The starting design is a 117-residue nanobody that lays all three CDR loops against a largely helical surface of a DUF3806 domain-containing protein from Dysgonomonas.

The target's sequence: MKKLLFSSLAFFICIYVSGQDYNVPKNYKLENKESYKTYEPQIKETIDWLLQTPLGKDANKRQEANAFLMAWLTGTPDVHLKIDADFMMNFIKINPELVMPFTAGWTKYSLDNDYSEDVVQGTKAGVETVITFYRKNRGYLKKDGNIEKYEKLMEKGKLETEINKKLNKK

The starting nanobody's sequence: QVQLAESGGGLVQPGGSLRLSCSASGGFFEYYAFGWYRQAPGKQRELVASINFFGPGNTNYADSVKGRFTISRDNVEKRVYLEMNNLKPEDTAVYYCNARFVNGDYWGQGTQVTVSS

Co-folded model of the target and the binder:
Amino acid sequence: MKKLLFSSLAFFICIYVSGQDYNVPKNYKLENKESYKTYEPQIKETIDWLLQTPLGKDANKRQEANAFLMAWLTGTPDVHLKIDADFMMNFIKINPELVMPFTAGWTKYSLDNDYSEDVVQGTKAGVETVITFYRKNRGYLKKDGNIEKYEKLMEKGKLETEINKKLNKK
Amino acid sequence: QVQLAESGGGLVQPGGSLRLSCSASGGFFEYYAFGWYRQAPGKQRELVASINFFGPGNTNYADSVKGRFTISRDNVEKRVYLEMNNLKPEDTAVYYCNARFVNGDYWGQGTQVTVSS
């Protein structure tokens, strides 16, 4: 029993330390389809670091991490984020830097779900990721009534219904 | 939706210069990668220059324009520029502004550049 408790504690400690020690890949070459697949583990690490690290910490490293994620997303043959631009713009207009956690959340969903192209589930993953990131980083962000509206919908279990409604509106 | 509008094209003599401008509206300009493409009659559209939104070394150029063309962006004015110097007849084409966000592409209507004596 003591060994299991130490393993659980060490796991929490390792997660914290790993977030601080992450390094963005240097000189990554995205030249062919196979190279994008090869970098998927590092993309997942990059997303985890971006979401765990407070906005006021390591600004240059965040910029490098964002550049790596976006370079990979631009050329990947397997991950297709069908982002509704009007939905996203209205959702994060007050804090446009939140486009990166939105995009990161959807990318993680796609990678974890066999490259799913489900627009509702992908958008939901992006929205949930932004809500969590916004709460964690409130001191670095402007108050955003639209994000807070979606947070209340999530608390009521109505997030997916609202997203479906907004995406299917004609 | 992102809307792109090019301007600055025209007729110029060999060795002349032009500056193309692309204004962008309806999106988050800072988070888009931009490119200038050109299409001569009877040819496929080709990349001329691109500029990413982050990091050092954020520009790329076709070999045929290196040293003559410079891409830049102004995040305050929401504009992308292509400075074209030492223009040659083979630079004659319709030039298109492109904005890319993830795997989404947005295109302008194009501006004609003609290099002729």

Numbering runs sequentially along each chain, not by an antibody scheme. In CDR1, Phe28 and Tyr31 cover the target's stretch from Met88 to Met100. CDR2's Phe53 and Phe54 lie along the target helix from Gln63 to Met70, and CDR3's Arg100, Phe101 and Val102 reach target residues including Met70, Thr74 and Leu81.

All structures and effects here come from computation, not experiment. Each mutant is built on and compared with the baseline, the best design so far. Changed residues are always the binder's, and those they touch are the target's.

Phe101 rests against the target's Met70, Ile83, Met88 and Val99. If F101V went into the binder, would the predicted complex be more or less stable? Less stable. The mutant cannot be placed reliably on the target. Valine is probably too short to span this hydrophobic patch.

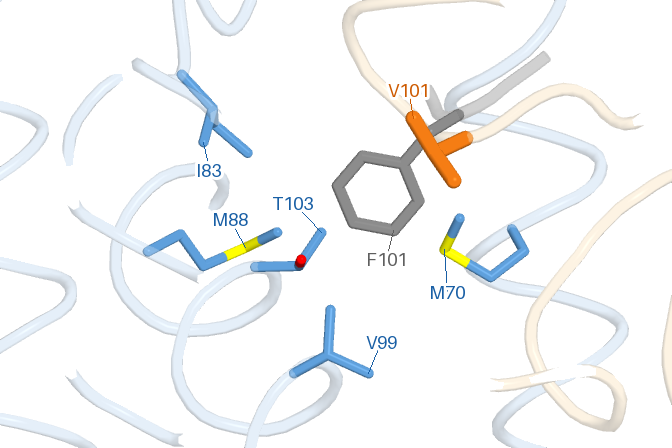
F101V beside target Met70, Ile83, Met88 and Val99, with the old side chain gray, the new one orange and the target's residues blue. Here and below, any dashes link polar atoms that lie close in one sampled model; the discussion ignores those that don't recur across predictions.

Phe28 lies on Met88, Met89, Ile92 and Pro96, and Phe54 on Gln63, Asn66 and Ala67. Say whether F28I with F54R is expected to hurt or help binding. Neither, so the baseline stays. Ile28 keeps only Met89 and Arg54 only Gln63, while the binder's Phe53 gains Asn66. Both rings seem replaceable in this combination.

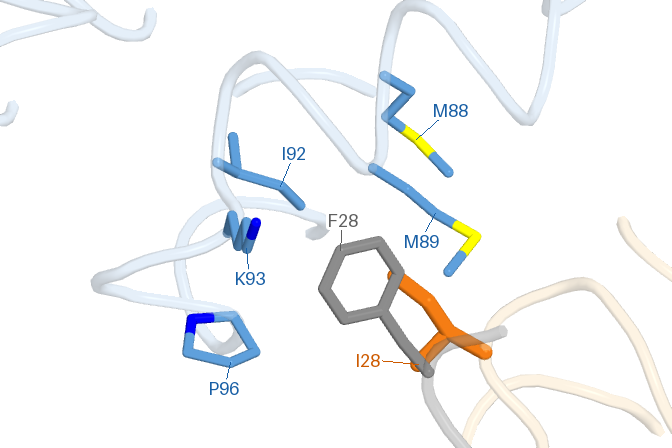
F28I with target Met88, Met89, Ile92 and Pro96.

Tyr31 covers Pro96, Glu97, Val99 and Met100. After Y31L, is the binder predicted to attach better? No, less well, and no dependable pose emerges. Tyrosine's broad ring and polar tip may suit this partly charged surface better than leucine.

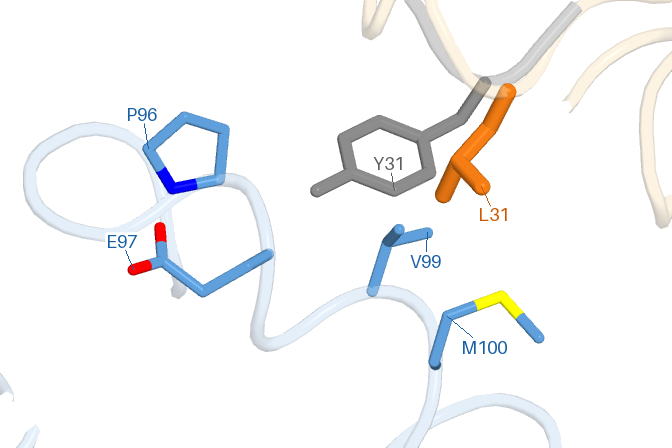
Y31L, overlaid on the earlier pose, with target Pro96, Glu97, Val99 and Met100.

Asn103 only grazes the target loop at Val79, His80 and Leu81. Would N103K make the modelled complex more or less stable? More stable, and this mutant becomes the baseline. Lys103 lies against Thr74, Thr76 and His80, hydrogen-bonding to His80 and the backbone of Thr76 and Val79, although the binder's Val102 loses Leu81. Lysine's length probably carries its amino group to partners asparagine could not reach.

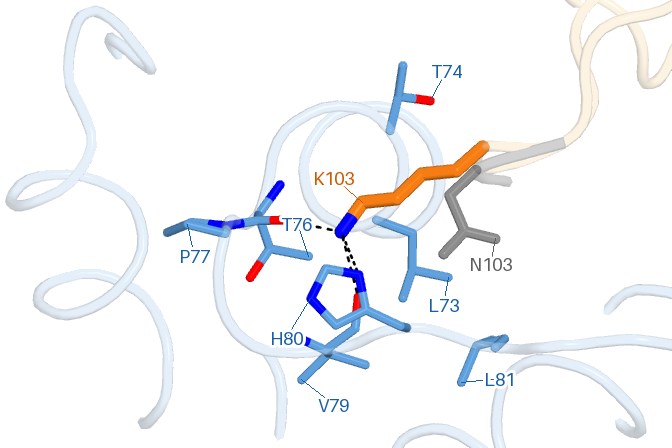
N103K with target Thr74, Thr76, Val79 and His80.

Gly26 and Gly27 brush Met89, and Phe101 now sits on Met70, Met88 and Val99. Do G26S, G27T and F101W together hurt or help predicted binding? They hurt badly, leaving the pose uncertain. Tryptophan may be too bulky, or the loop may need glycine's flexibility; the mutant cannot separate these explanations.

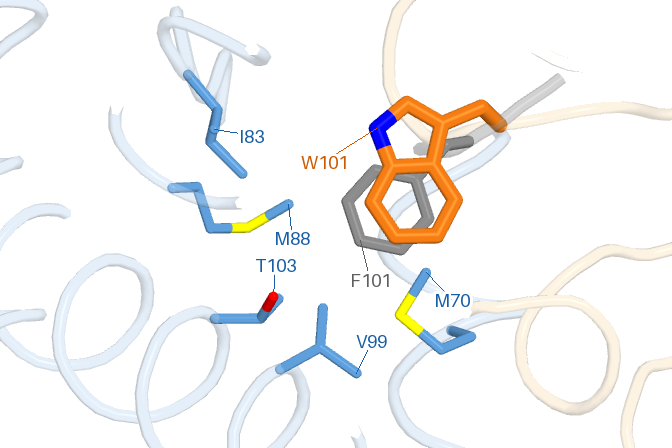
F101W with target Met70, Ile83, Met88 and Val99.

Phe53 touches Ala67, Met70 and Ala71, while Lys103 bonds to the target loop. With F53M and K103L, should the binder attach better in the model? No, less well, with no trustworthy pose. Leucine's side chain cannot form lysine's hydrogen bonds, a likely cost, though losing the ring at 53 may also matter.

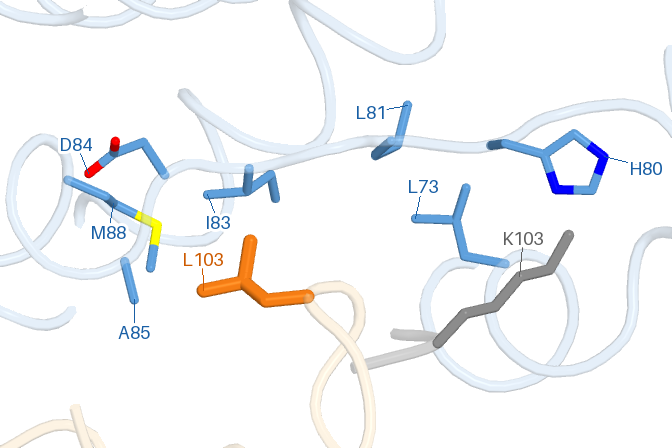
K103L, overlaid on the earlier pose, with target Leu73, His80 and Leu81.

Phe54 meets Asn66, Ala67 and Met70, Val102 meets Met70 and Leu73, and Gly104 has no lasting contact. Would F54Y, V102I and G104D leave the predicted complex more or less stable? More stable, and all three enter the baseline. Tyr54 moves to polar Gln63 and Glu64, which plausibly suit its hydroxyl. Ile102 keeps valine's partners and adds a backbone hydrogen bond to Thr74. Asp104 stays out of contact, and the binder's Phe53 loses Ala71. No single change can be credited.

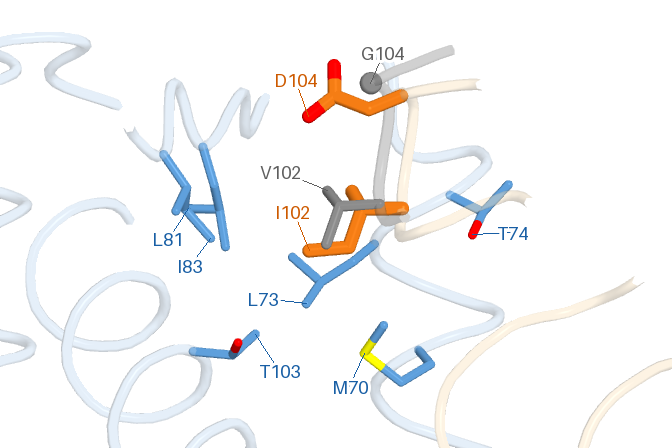
V102I and G104D with target Met70, Leu73 and Thr74.

Gly27 skims Met89 and Pro96, and Tyr31 rests on Glu97, Val99 and Met100. Say whether G27V with Y31V hurts or helps computed binding. It hurts. The binder shifts, with Tyr54 trading Gln63 for Met70. Val27 hardly touches Met89 and Val31 retains only Val99, suggesting valine cannot cover tyrosine's area.

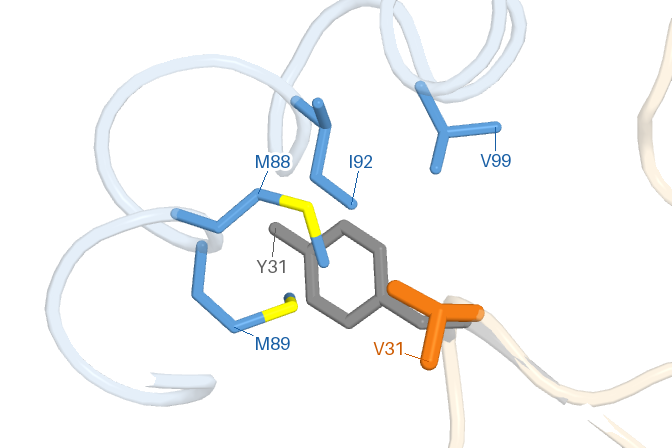
Y31V, the old binder overlaid on the new pose, with target Met88, Met89, Ile92 and Val99.

Gly27 is at the interface's edge, Tyr54 lies on Gln63 and Glu64, and Arg100 just reaches Thr74. After G27R, Y54N and R100G, is attachment predicted to improve? No, it is far worse. Arg27 meets Met89, Asn54 holds Gln63 with a backbone hydrogen bond but loses Glu64, and Gly100 has no steady partner. Lost ring surface and altered loop flexibility could both contribute.

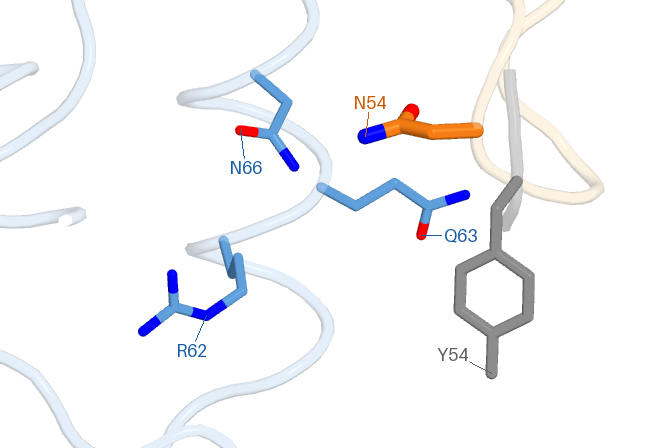
Y54N, the old binder overlaid on the new pose, with target Arg62, Gln63 and Asn66.

Gly27 makes only glancing contact with Met89 and Pro96. With G27K alone, would the modelled complex be more or less stable? Less stable. Lys27 grazes the like-charged Lys93, and the binder's Phe28 loses Met88. Repulsion is possible, but a side chain here may simply disturb the loop's shape.

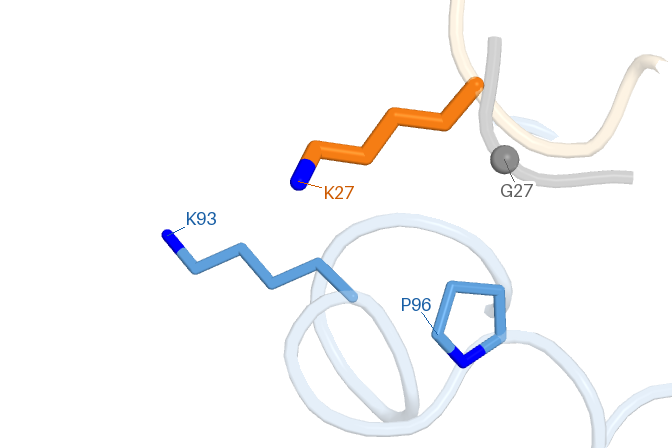
G27K with target Lys93 and Pro96.

Phe28 contacts Met88, Met89, Ile92 and Val99, and Phe53 contacts Ala67 and Met70. Are F28I and F53V together predicted to hurt or help? They hurt. Ile28 settles on Pro96 and Val99, while Val53 scarcely reaches Met70. The binder's Tyr54 gains Asn66 and Ala67, but its Tyr31 loses Glu97. Since F28I was tolerated earlier, shortening residue 53 is the likelier cause.

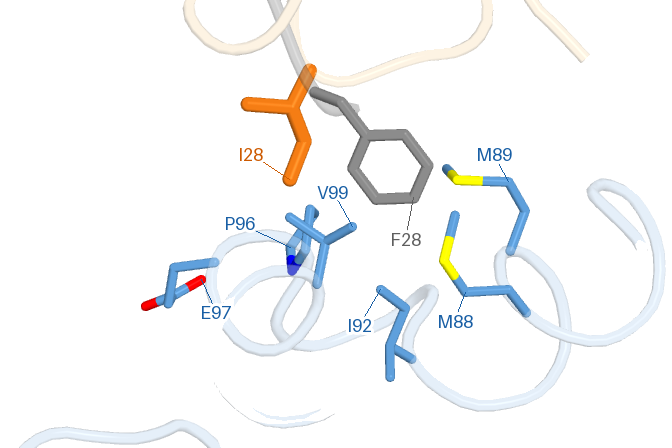
F28I with target Met88, Met89, Pro96 and Val99.

Gly27 borders Met89, Tyr31 covers Glu97, Val99 and Met100, and Tyr54 covers Gln63 and Glu64. After G27D, Y31A and Y54G, is the binder expected to attach better? No, much less well. Asp27 meets Met89, but Ala31 only brushes Val99 and Gly54 loses steady contact. Removing two rings probably strips away too much packing.

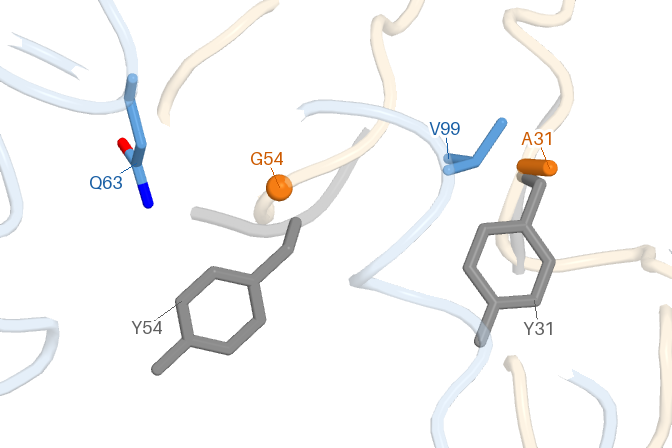
Y31A and Y54G, the old binder overlaid on the new pose, with target Gln63 and Val99.

Gly26 lightly touches Met89. Would G26F make the predicted complex more or less stable? About equally stable, so the change is not kept. Phe26 does rest on Met89, but a contact at the rim apparently adds little.

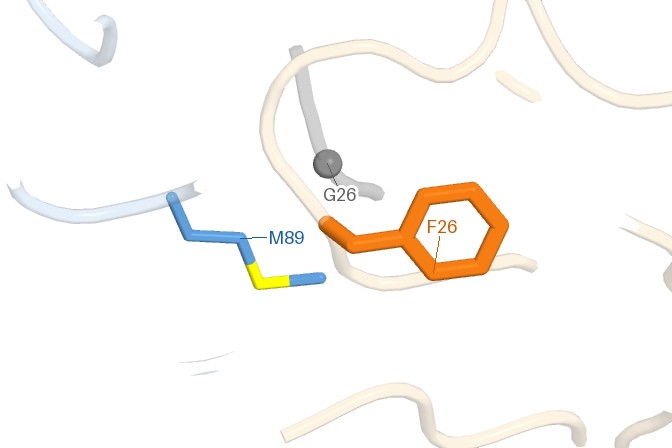
G26F with target Met89.

Gly27 sits near Met89 and Pro96, and Tyr31 on Glu97, Val99 and Met100. Say whether G27S with Y31L hurts or helps modelled binding. It hurts. The binder shifts: Ser27 hydrogen-bonds to Asp86, and Leu31 moves to Ala85, Met88, Met89 and Ile92. Its Phe28, Phe53 and Tyr54 also pick up new partners. These contacts seem not to repay the loss of tyrosine's original site.

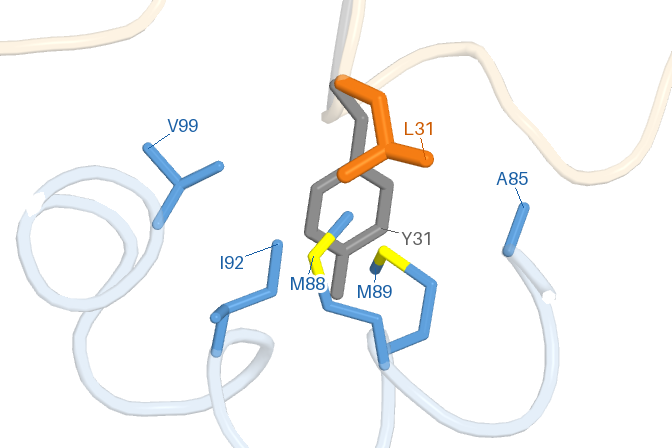
Y31L, the old binder overlaid on the new pose, with target Ala85, Met88, Met89 and Ile92.

Phe28 lies on Met88, Met89, Ile92 and Val99, with Tyr31 alongside on Glu97, Val99 and Met100. Do F28I and Y31F improve predicted attachment? No, it is far worse. Ile28 moves to Ala85, Asp86 and Met89, Phe31 rests only on Met88, and the binder's Tyr54 loses Gln63. Tyrosine's hydroxyl may help position CDR1, although Y31F is not tested alone.

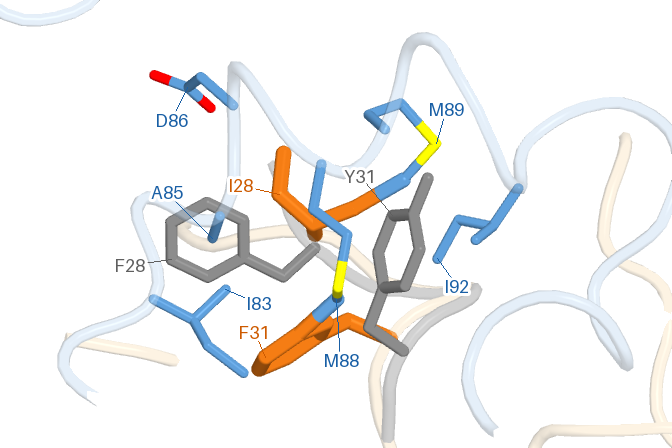
F28I and Y31F, the old binder overlaid on the new pose, with target Ala85, Asp86, Met88 and Met89.

Phe53 touches Ala67 and Met70, while Ile102 touches Met70 and Leu73 and bonds through its backbone to Thr74. With F53Y and I102S, would the computed complex be more or less stable? Much less stable. Tyr53 keeps Met70 and hydrogen-bonds to its backbone, but Ser102 only skims its surroundings, and the binder's Lys103 exchanges its His80 bond for one to Leu73's backbone. Small, polar serine probably leaves the hydrophobic site underfilled.

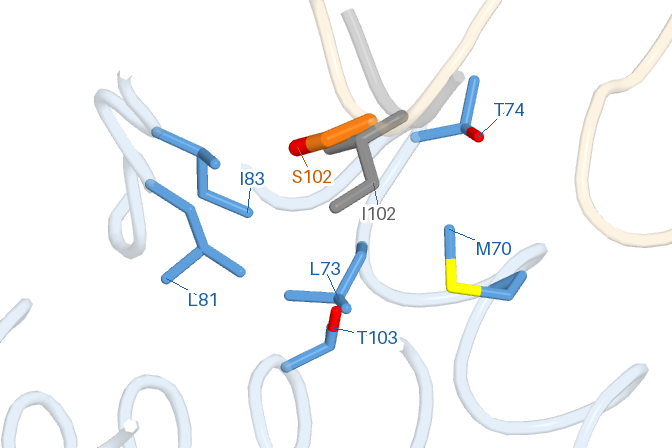
I102S with target Met70, Leu73, Thr74 and Leu81.

Phe28 contacts Met88, Met89, Ile92 and Val99, whereas Gly55 has no steady partner. Are F28I and G55P together expected to hurt or help binding? They help, and both join the baseline. Ile28 keeps Met89 and Val99, Pro55 stays out of contact, and the binder's Tyr54 gains Ala67. Proline may stiffen CDR2 favorably, but the contacts do not clearly explain the gain, and neither change is isolated.

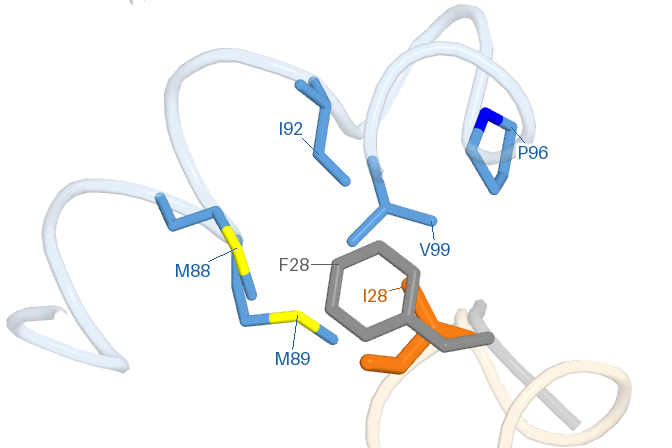
F28I with target Met88, Met89, Ile92 and Val99.

Neither Phe29 nor Tyr32 touches the target consistently. After F29S and Y32N, is the binder predicted to attach better? No, less well. The pose shifts: Ser29 grazes Pro96 and Val99, and Asn32 meets Met70 and hydrogen-bonds to Thr74. Despite other new contacts, the binder's Ile28 loses Met89 and Val99, and its Tyr31 loses Glu97. The original rings may support CDR1's shape.

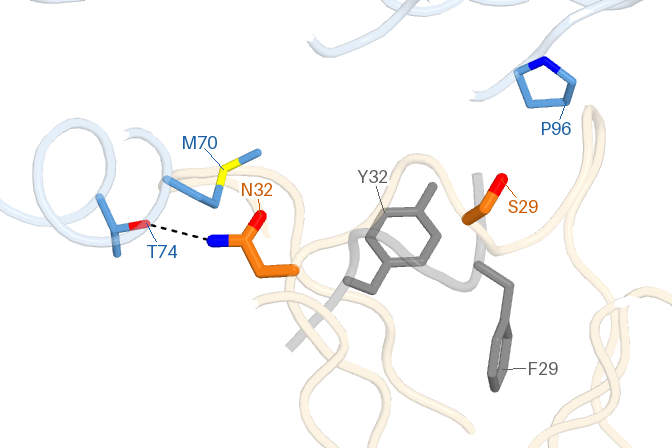
Y32N and F29S with target Met70, Thr74 and Pro96.

The best design carries F28I, F54Y, G55P, V102I, N103K and G104D. It is predicted to bind far better than the start, with moderate confidence in the modelled interface.

Its sequence: QVQLAESGGGLVQPGGSLRLSCSASGGIFEYYAFGWYRQAPGKQRELVASINFYPPGNTNYADSVKGRFTISRDNVEKRVYLEMNNLKPEDTAVYYCNARFIKDDYWGQGTQVTVSS

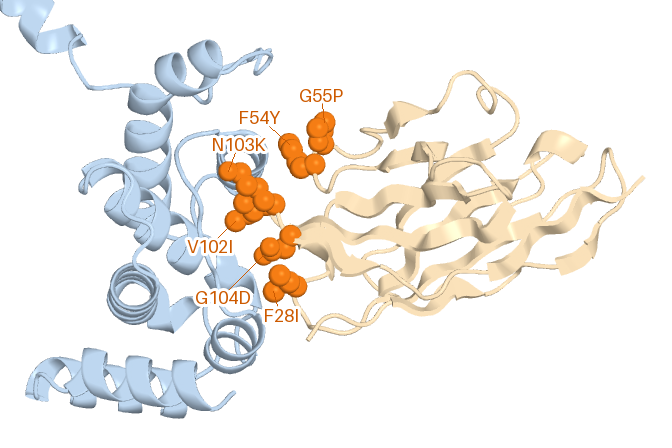
The final complex, target pale blue and binder pale orange, with side chains that differ from the start as orange spheres.

Against this target, the predictions favor hydrophobic cover around its Met70, Leu73 and Val99, supplied by the binder's Phe53, Phe101 and Ile102. They favor a long hydrogen-bond donor, Lys103, reaching the target's Thr76, Val79 and His80, and tyrosines on the partly polar surfaces: Tyr31 at the target's Glu97, Val99 and Met100, and Tyr54 at its Gln63, Glu64 and Ala67. Binder position 28 can be phenylalanine or isoleucine, depending on accompanying changes, and proline at 55 belongs to the best combination.

The predictions argue against replacing the binder's Gly27 or Tyr31 and against shrinking its Phe101. With less certainty, because the changes came in groups, they also disfavor altering Phe53, placing small residues at 54 or 102, and removing the rings at 29 and 32.